# A Nanobody Against a Helical Face of a Copper-Binding Protein

How does a binder cover a largely nonpolar patch bordered by negative charges? That is the problem posed by our target, a four-helix bundle copper-binding protein from Ralstonia. Its site presents a phenylalanine among small residues, with glutamates nearby. Burying nonpolar surface is generally favorable, but taking water away from a carboxylate carries a cost.

Target sequence: MPFARDSRSSPAGATNARSSDRFLECAQECERLALSVRVPPRIAAVARECSHFCYMAAALPGVETEHSSYFIYRSCMEHCAGLAFACAGLSGAAQCAELCCECEALCHERCGRAAL

Starting nanobody (VHH): DVQLVESGGGLVQPGGSLRLSCAASGFTFSSYAYGWFRQAPGKEREFIGSIASSGDGTFYAVSEKGRFTISRDNSKNTLYLQMNSLRPEDTAVYYCAAVGLDSRGKAVYYWGQGTLVTVSS

Predicted starting complex, target first:
């Protein structure tokens, strides 16, 4: 399993813990990119927003049937797709793009379950 | 593999409108997110916006979302860029792109060849 930060060294149980780890890993990588001096300000701003929604998605229990979580997963999905494209050709952003693609797919799956 | 072919470029007067198309071929169309970029002469390639693999979530770079609209038609495997209120500074080659994960979990980008848009009085 990939390791991104010390704060993620603790194991977690069940499927919800694994999904939270993916969202947390993506959030942390987006935050790293947003703080990089080599990243244009517009991309840093998108990365900051994407990080925010990934942290929010990580806090959700993962087996949502409520409409209230739909907005979080949809916003996360939109920002992850946008950031993956913003990372195109950007040096040092390959891991961010990969994690964003993974999280976009997770958010899409969650939007389907949360929708009415 | 995904192949992307842009069309619909041409000459248009300032204030006019134009719709670009990007025909995608490949049986995994729904597995990719799609986006539009442009490159004006002598400038770096600029990200315009994207649409998520689901077809629902759109994202627009900067303040271009008021004039440009991204959509897709899954039945035709086609991505669209609607451009309104065009200005001479919108003159550029417009590219569509796709991004997704390969079987090893690596990000993969596919690019079209581009279509030229010229906005001139």
């Amino acid at each position: 399993m990939p390791f991104a930060r010390d704060s993620r060294s603790s194991p977690a149980g069940a499927t919800n813990a694994r999904s939270s780890d993916r969202f947390l890993e993506c959030a942390q990588e987006c935050e790293r990119l947003a703080l990089s001096v080599r990243v244009p300000p517009r991309i840093a701003a998108v990365a900051r927003e994407c990080s925010h929604f990934c942290y929010m998605a990580a806090a959700l229990p993962g087996v949502e049937t409520e409409h209230s979580s739909y907005f979080i997963y949809r916003s996360c999905m939109e920002h992850c797709a946008g950031l993956a494209f913003a990372c195109a050709g950007l040096s040092g952003a390959a891991q961010c793009a990969e994690l964003c693609c993974e999280c976009e797919a997770l958010c899409h799956e969650r939007c389907g379950r949360a929708a009415l | 593999d995904v192949q992307l072919v842009e069309s619909g470029g041409g000459l248009v007067q300032p204030g006019g409108s134009l719709r670009l198309s990007c025909a995608a071929s490949g049986f995994t169309f729904s597995s990719y997110a799609y986006g539009w970029f442009r490159q004006a002469p002598g400038k770096e390639r600029e990200f315009i916006g994207s649409i998520a693999s689901s077809g629902d979530g759109t994202f627009y770079a900067v303040s271009e979302k008021g004039r440009f609209t991204i959509s897709r038609d899954n039945s035709k495997n086609t991505l669209y860029l609607q451009m309104n209120s065009l200005r001479p500074e919108d003159t550029a080659v417009y590219y569509c792109a796709a991004v997704g994960l390969d079987s090893r979990g690596k990000a993969v980008y596919y690019w079209g060849q581009g279509t030229l848009v010229t906005v001139s009085s």

All structures and binding effects described here are computed by a predictive model, and none is measured in a laboratory. Numbering is sequential along each chain and follows no antibody scheme.

In the starting model, binder residues A33, F37, F47, S50, A97 and V99 surround target F85, while CDR2 and CDR3 reach the glutamates. Each step compares a binder variant with the parent sequence, the highest-ranked design up to that point.

## 1. Y34→M

Y34→M in CDR1 outperforms the starting design in silico by a wide margin and is carried forward. Both tyrosine and methionine only graze target F85, so the contacts do not explain the gain.

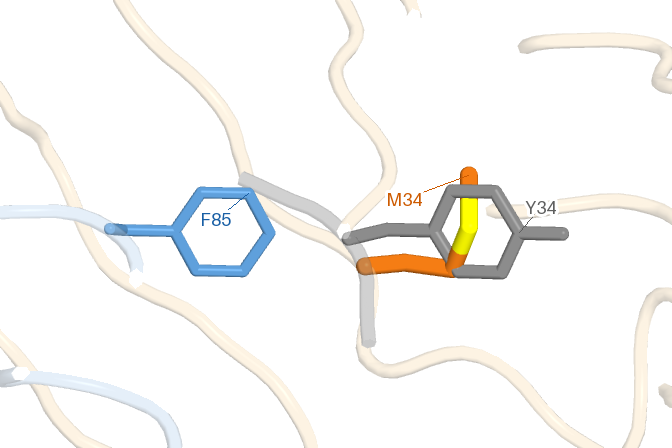
Y34→M near target F85, with the old side chain gray, the new one orange and target residues blue. Throughout, dashed lines are the polar contacts of just the one model drawn; the text goes by what most predictions agree on, which may be fewer bonds.

## 2. L101→V

L101→V in CDR3 is inferior by the score, so leucine stays. Leucine lies against target E98, C101 and E102, whereas valine reaches only C101. The shorter side chain probably covers too little of this helix.

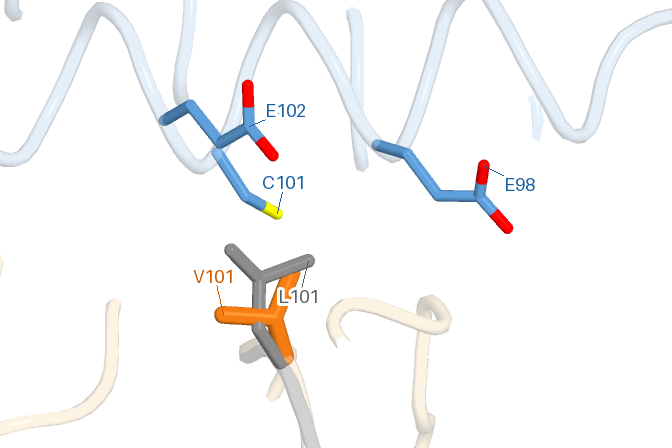
L101→V with target E98, C101 and E102.

## 3. F59→H and L101→K

Together, F59→H in CDR2 and L101→K in CDR3 underperform severely in silico, and neither is kept. In the parent sequence, F59 rests on target V46, H79 and G82, and L101 on target E98, C101 and E102. Both nonpolar side chains become polar, but the variant cannot be placed reliably on the target, and this step alone cannot divide the blame.

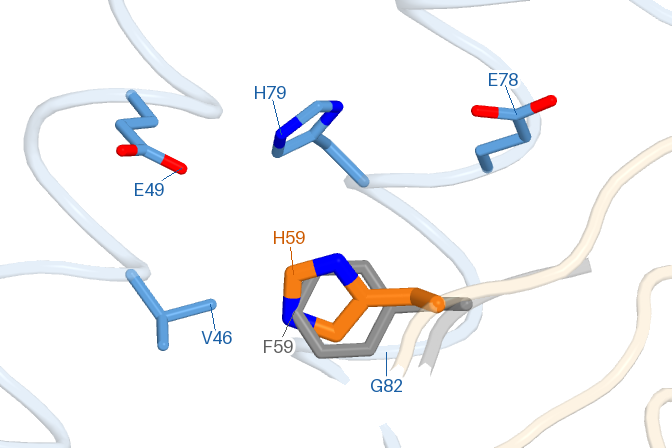
F59→H with target V46, E49, E78, H79 and G82.

## 4. F59→H

Alone, F59→H is inferior by the score and is dropped. Histidine gives up target V46, H79 and G82 and merely brushes E78, while binder F47 also loses target G82. This patch seems to prefer the larger, less polar ring. The milder setback suggests that lysine adds to the damage in step 3.

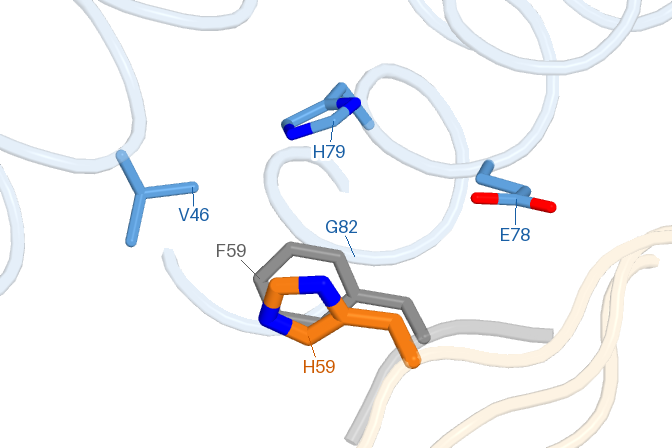
F59→H with target V46, E78, H79 and G82.

## 5. G35→R

With G35→R in CDR1, the design is far inferior by the score, and glycine remains. Glycine makes marginal contact with target F85, and the arginine variant yields no dependable model of the complex. There is probably no room for a long, charged side chain beside that ring.

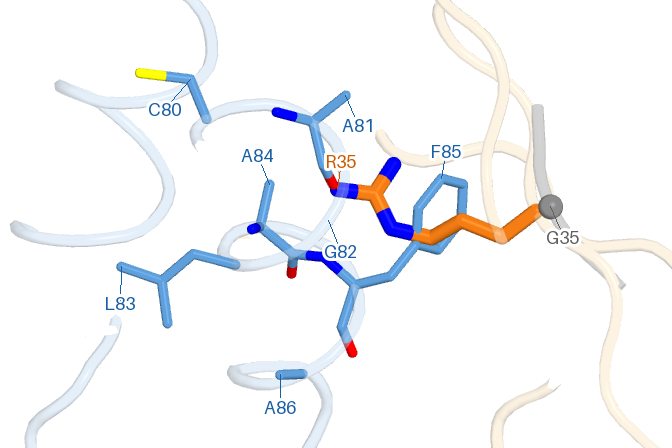
G35→R, laid onto the parent sequence's pose, with target residues C80 through A86.

## 6. S53→Y

The CDR2 substitution S53→Y underperforms in silico and is set aside. Serine hydrogen-bonds to target E104 through both backbone and side chain. Tyrosine keeps the backbone bond and leans on target E104, A105 and H108, while binder S50 gains a hydrogen bond to the backbone of target G82. Added contact evidently does not guarantee stronger predicted binding.

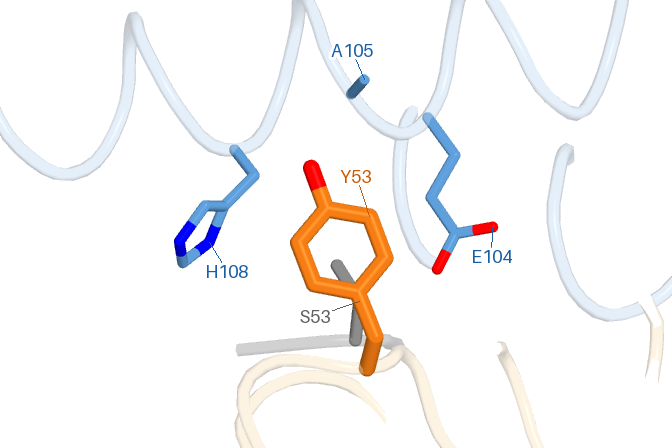
S53→Y with target E104, A105 and H108.

## 7. K106→R and A107→V

The CDR3 pair K106→R and A107→V is far superior by the score, and both enter the parent sequence. Arginine, like lysine, only skims target E98. Valine retains alanine's contacts with target A97 and E98, reaches A94, and adds a backbone hydrogen bond to E98. The visible changes are at position 107, but a paired step cannot assign credit to either substitution.

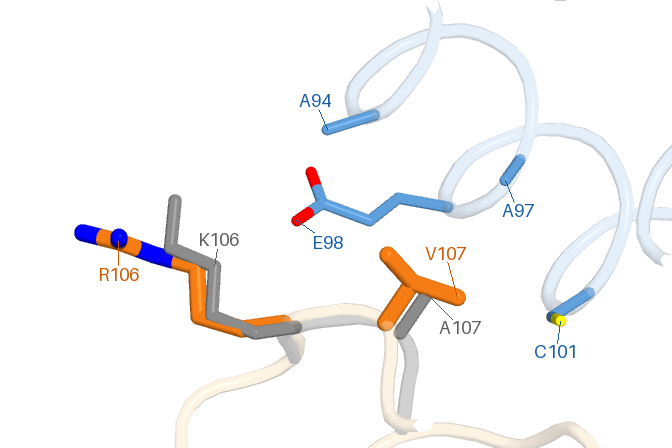
K106→R and A107→V with target A94, A97, E98 and C101.

## 8. S53→A

S53→A is about level with the parent sequence by the score, so serine stays. The side-chain hydrogen bond to target E104 disappears while the backbone bond survives. The hydroxyl apparently contributes little, perhaps because water serves the carboxylate equally well.

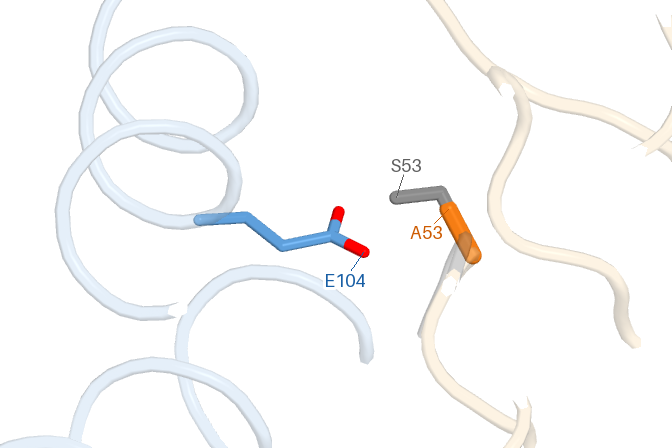
S53→A with target E104.

## 9. V99→F

In silico, V99→F in CDR3 greatly underperforms and is discarded. Valine nestles against target A84, F85 and C101, while the phenylalanine variant has no trustworthy placement. The likely cause is a ring too bulky for a space that valine already fills.

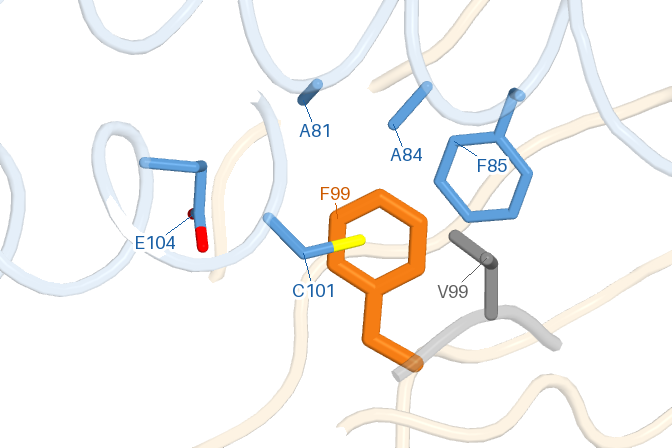
V99→F with target A81, A84, F85, C101 and E104.

## 10. S50→T and G105→Y

Combining S50→T in CDR2 with G105→Y in CDR3 gives a design far inferior by the score, and neither is retained. Threonine adds target A81 and G82 to serine's contact with F85. Tyrosine, like glycine, lightly touches target E98, and it also grazes E102.

Elsewhere, binder S54 gains a hydrogen bond to target H108, but binder F47 loses target G82 and F85, and binder V99 loses target C101. Disturbed central packing may outweigh the gains, though either substitution could be responsible.

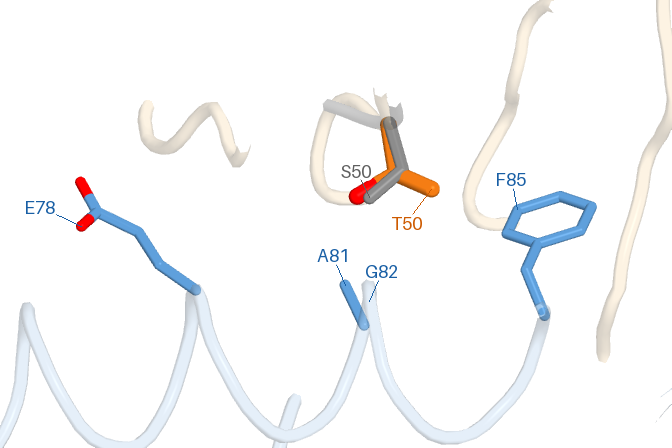
S50→T with target E78, A81, G82 and F85.

## 11. M34→W and V107→H

M34→W in CDR1 with V107→H in CDR3 underperforms heavily in silico, leaving the parent sequence unchanged. Methionine sits at the fringe of target F85, and valine fits against target A94, A97 and E98. Either new ring could cause crowding, but the modelled complex is too uncertain to tell.

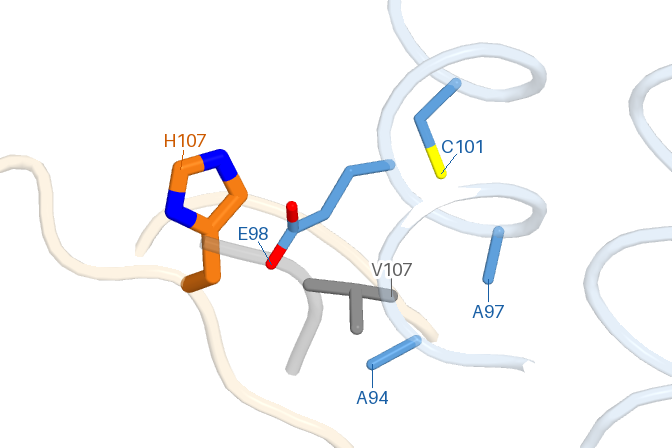
V107→H, laid onto the parent sequence's pose, with target A94, A97, E98 and C101.

## 12. S53→R

S53→R outperforms the parent sequence in silico and is adopted. Arginine preserves serine's backbone bond to target E104, lies along E104, A105 and H108, and forms a salt bridge with E104. Binder S54 loses its contact with target H108. Since tyrosine reaches the same residues yet underperforms, the positive charge is the likeliest source of the gain.

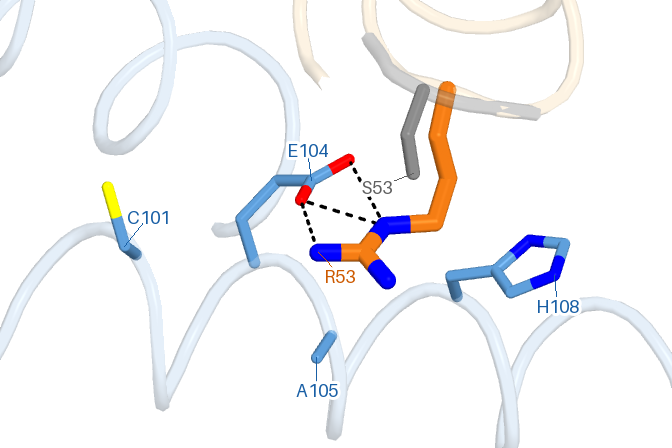
S53→R with target C101, E104, A105 and H108.

## 13. T58→N

By the score, T58→N in CDR2 makes little difference, and threonine stays. Both side chains scarcely reach target E78, consistent with a peripheral position.

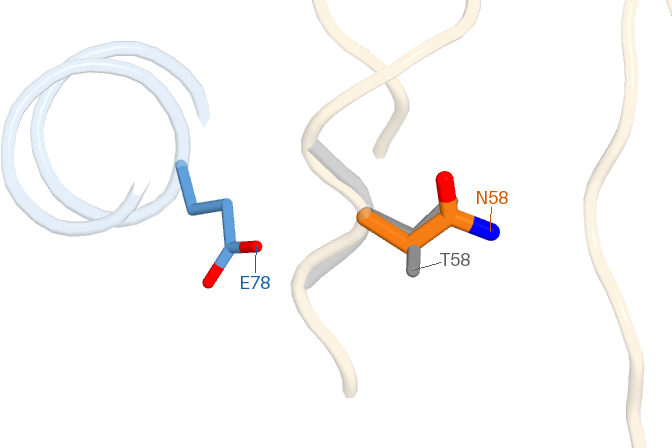
T58→N with target E78.

## 14. R53→Q

R53→Q is inferior by the score, so arginine remains. Glutamine keeps the backbone bond to target E104 and still meets E104 and H108, but loses A105 and the salt bridge. This supports the inference that a long side chain here pays off when it brings a complementary charge.

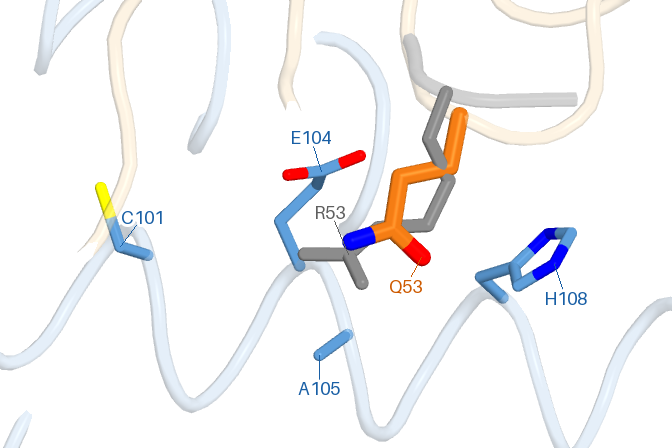
R53→Q with target C101, E104, A105 and H108.

## 15. V107→A

The reversal V107→A roughly matches the parent sequence in silico, and valine is retained. Alanine still touches target A97 and E98 but gives up A94 and the backbone bond to E98. Those extra contacts therefore seem dispensable here. R106 may matter more in step 7 than its contacts suggest, although it is never tried alone and position 53 has since changed.

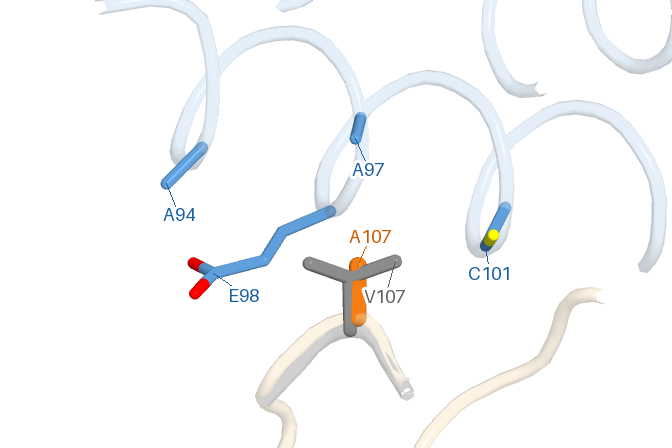
V107→A with target A94, A97, E98 and C101.

## 16. L101→E

L101→E underperforms in silico and is not kept. Of leucine's contacts with target E98, C101 and E102, glutamate preserves only C101, and its carboxylate sits near that of E102. Repulsion probably compounds the loss of coverage also seen with valine.

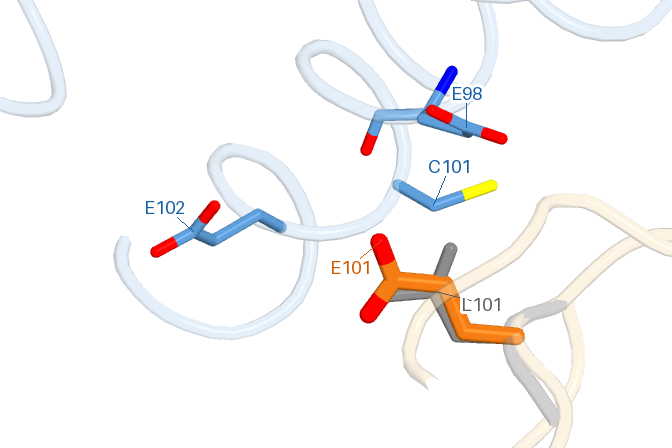
L101→E with target E98, C101 and E102.

## What this target wants from a binder

The best design overall carries Y34→M, S53→R, K106→R and A107→V. It far outperforms the start in silico, and its interface is predicted with confidence.

Final sequence: DVQLVESGGGLVQPGGSLRLSCAASGFTFSSYAMGWFRQAPGKEREFIGSIARSGDGTFYAVSEKGRFTISRDNSKNTLYLQMNSLRPEDTAVYYCAAVGLDSRGRVVYYWGQGTLVTVSS

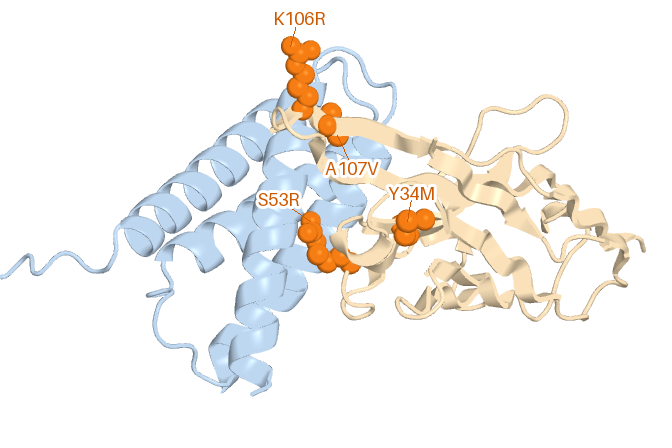
The whole final complex, with the target pale blue, the binder pale orange and side chains that differ from the start as orange spheres.

The predictions favor a close-fitting, mostly nonpolar cradle for target F85, built from binder F37, F47, S50, A97 and V99. Around it, they prefer phenylalanine at binder position 59 and leucine at 101. Binder Y109 and W111 cover target A88, and Y109 hydrogen-bonds to the backbone of target A84, though neither binder position is varied.

At the acidic border, the predictions favor arginine at binder position 53, paired with target E104. Position 107 accepts alanine or valine alongside R106. Methionine is strongly preferred to tyrosine at 34, for reasons the contacts do not reveal.

They disfavor bulky replacements at binder positions 35 and 99, histidine at 59, large neutral side chains at 53, and shorter or charged ones at 101. A nearby glutamate is thus not reason enough to add a positive charge: the predicted benefit comes where a salt bridge can form and the nonpolar packing stays intact.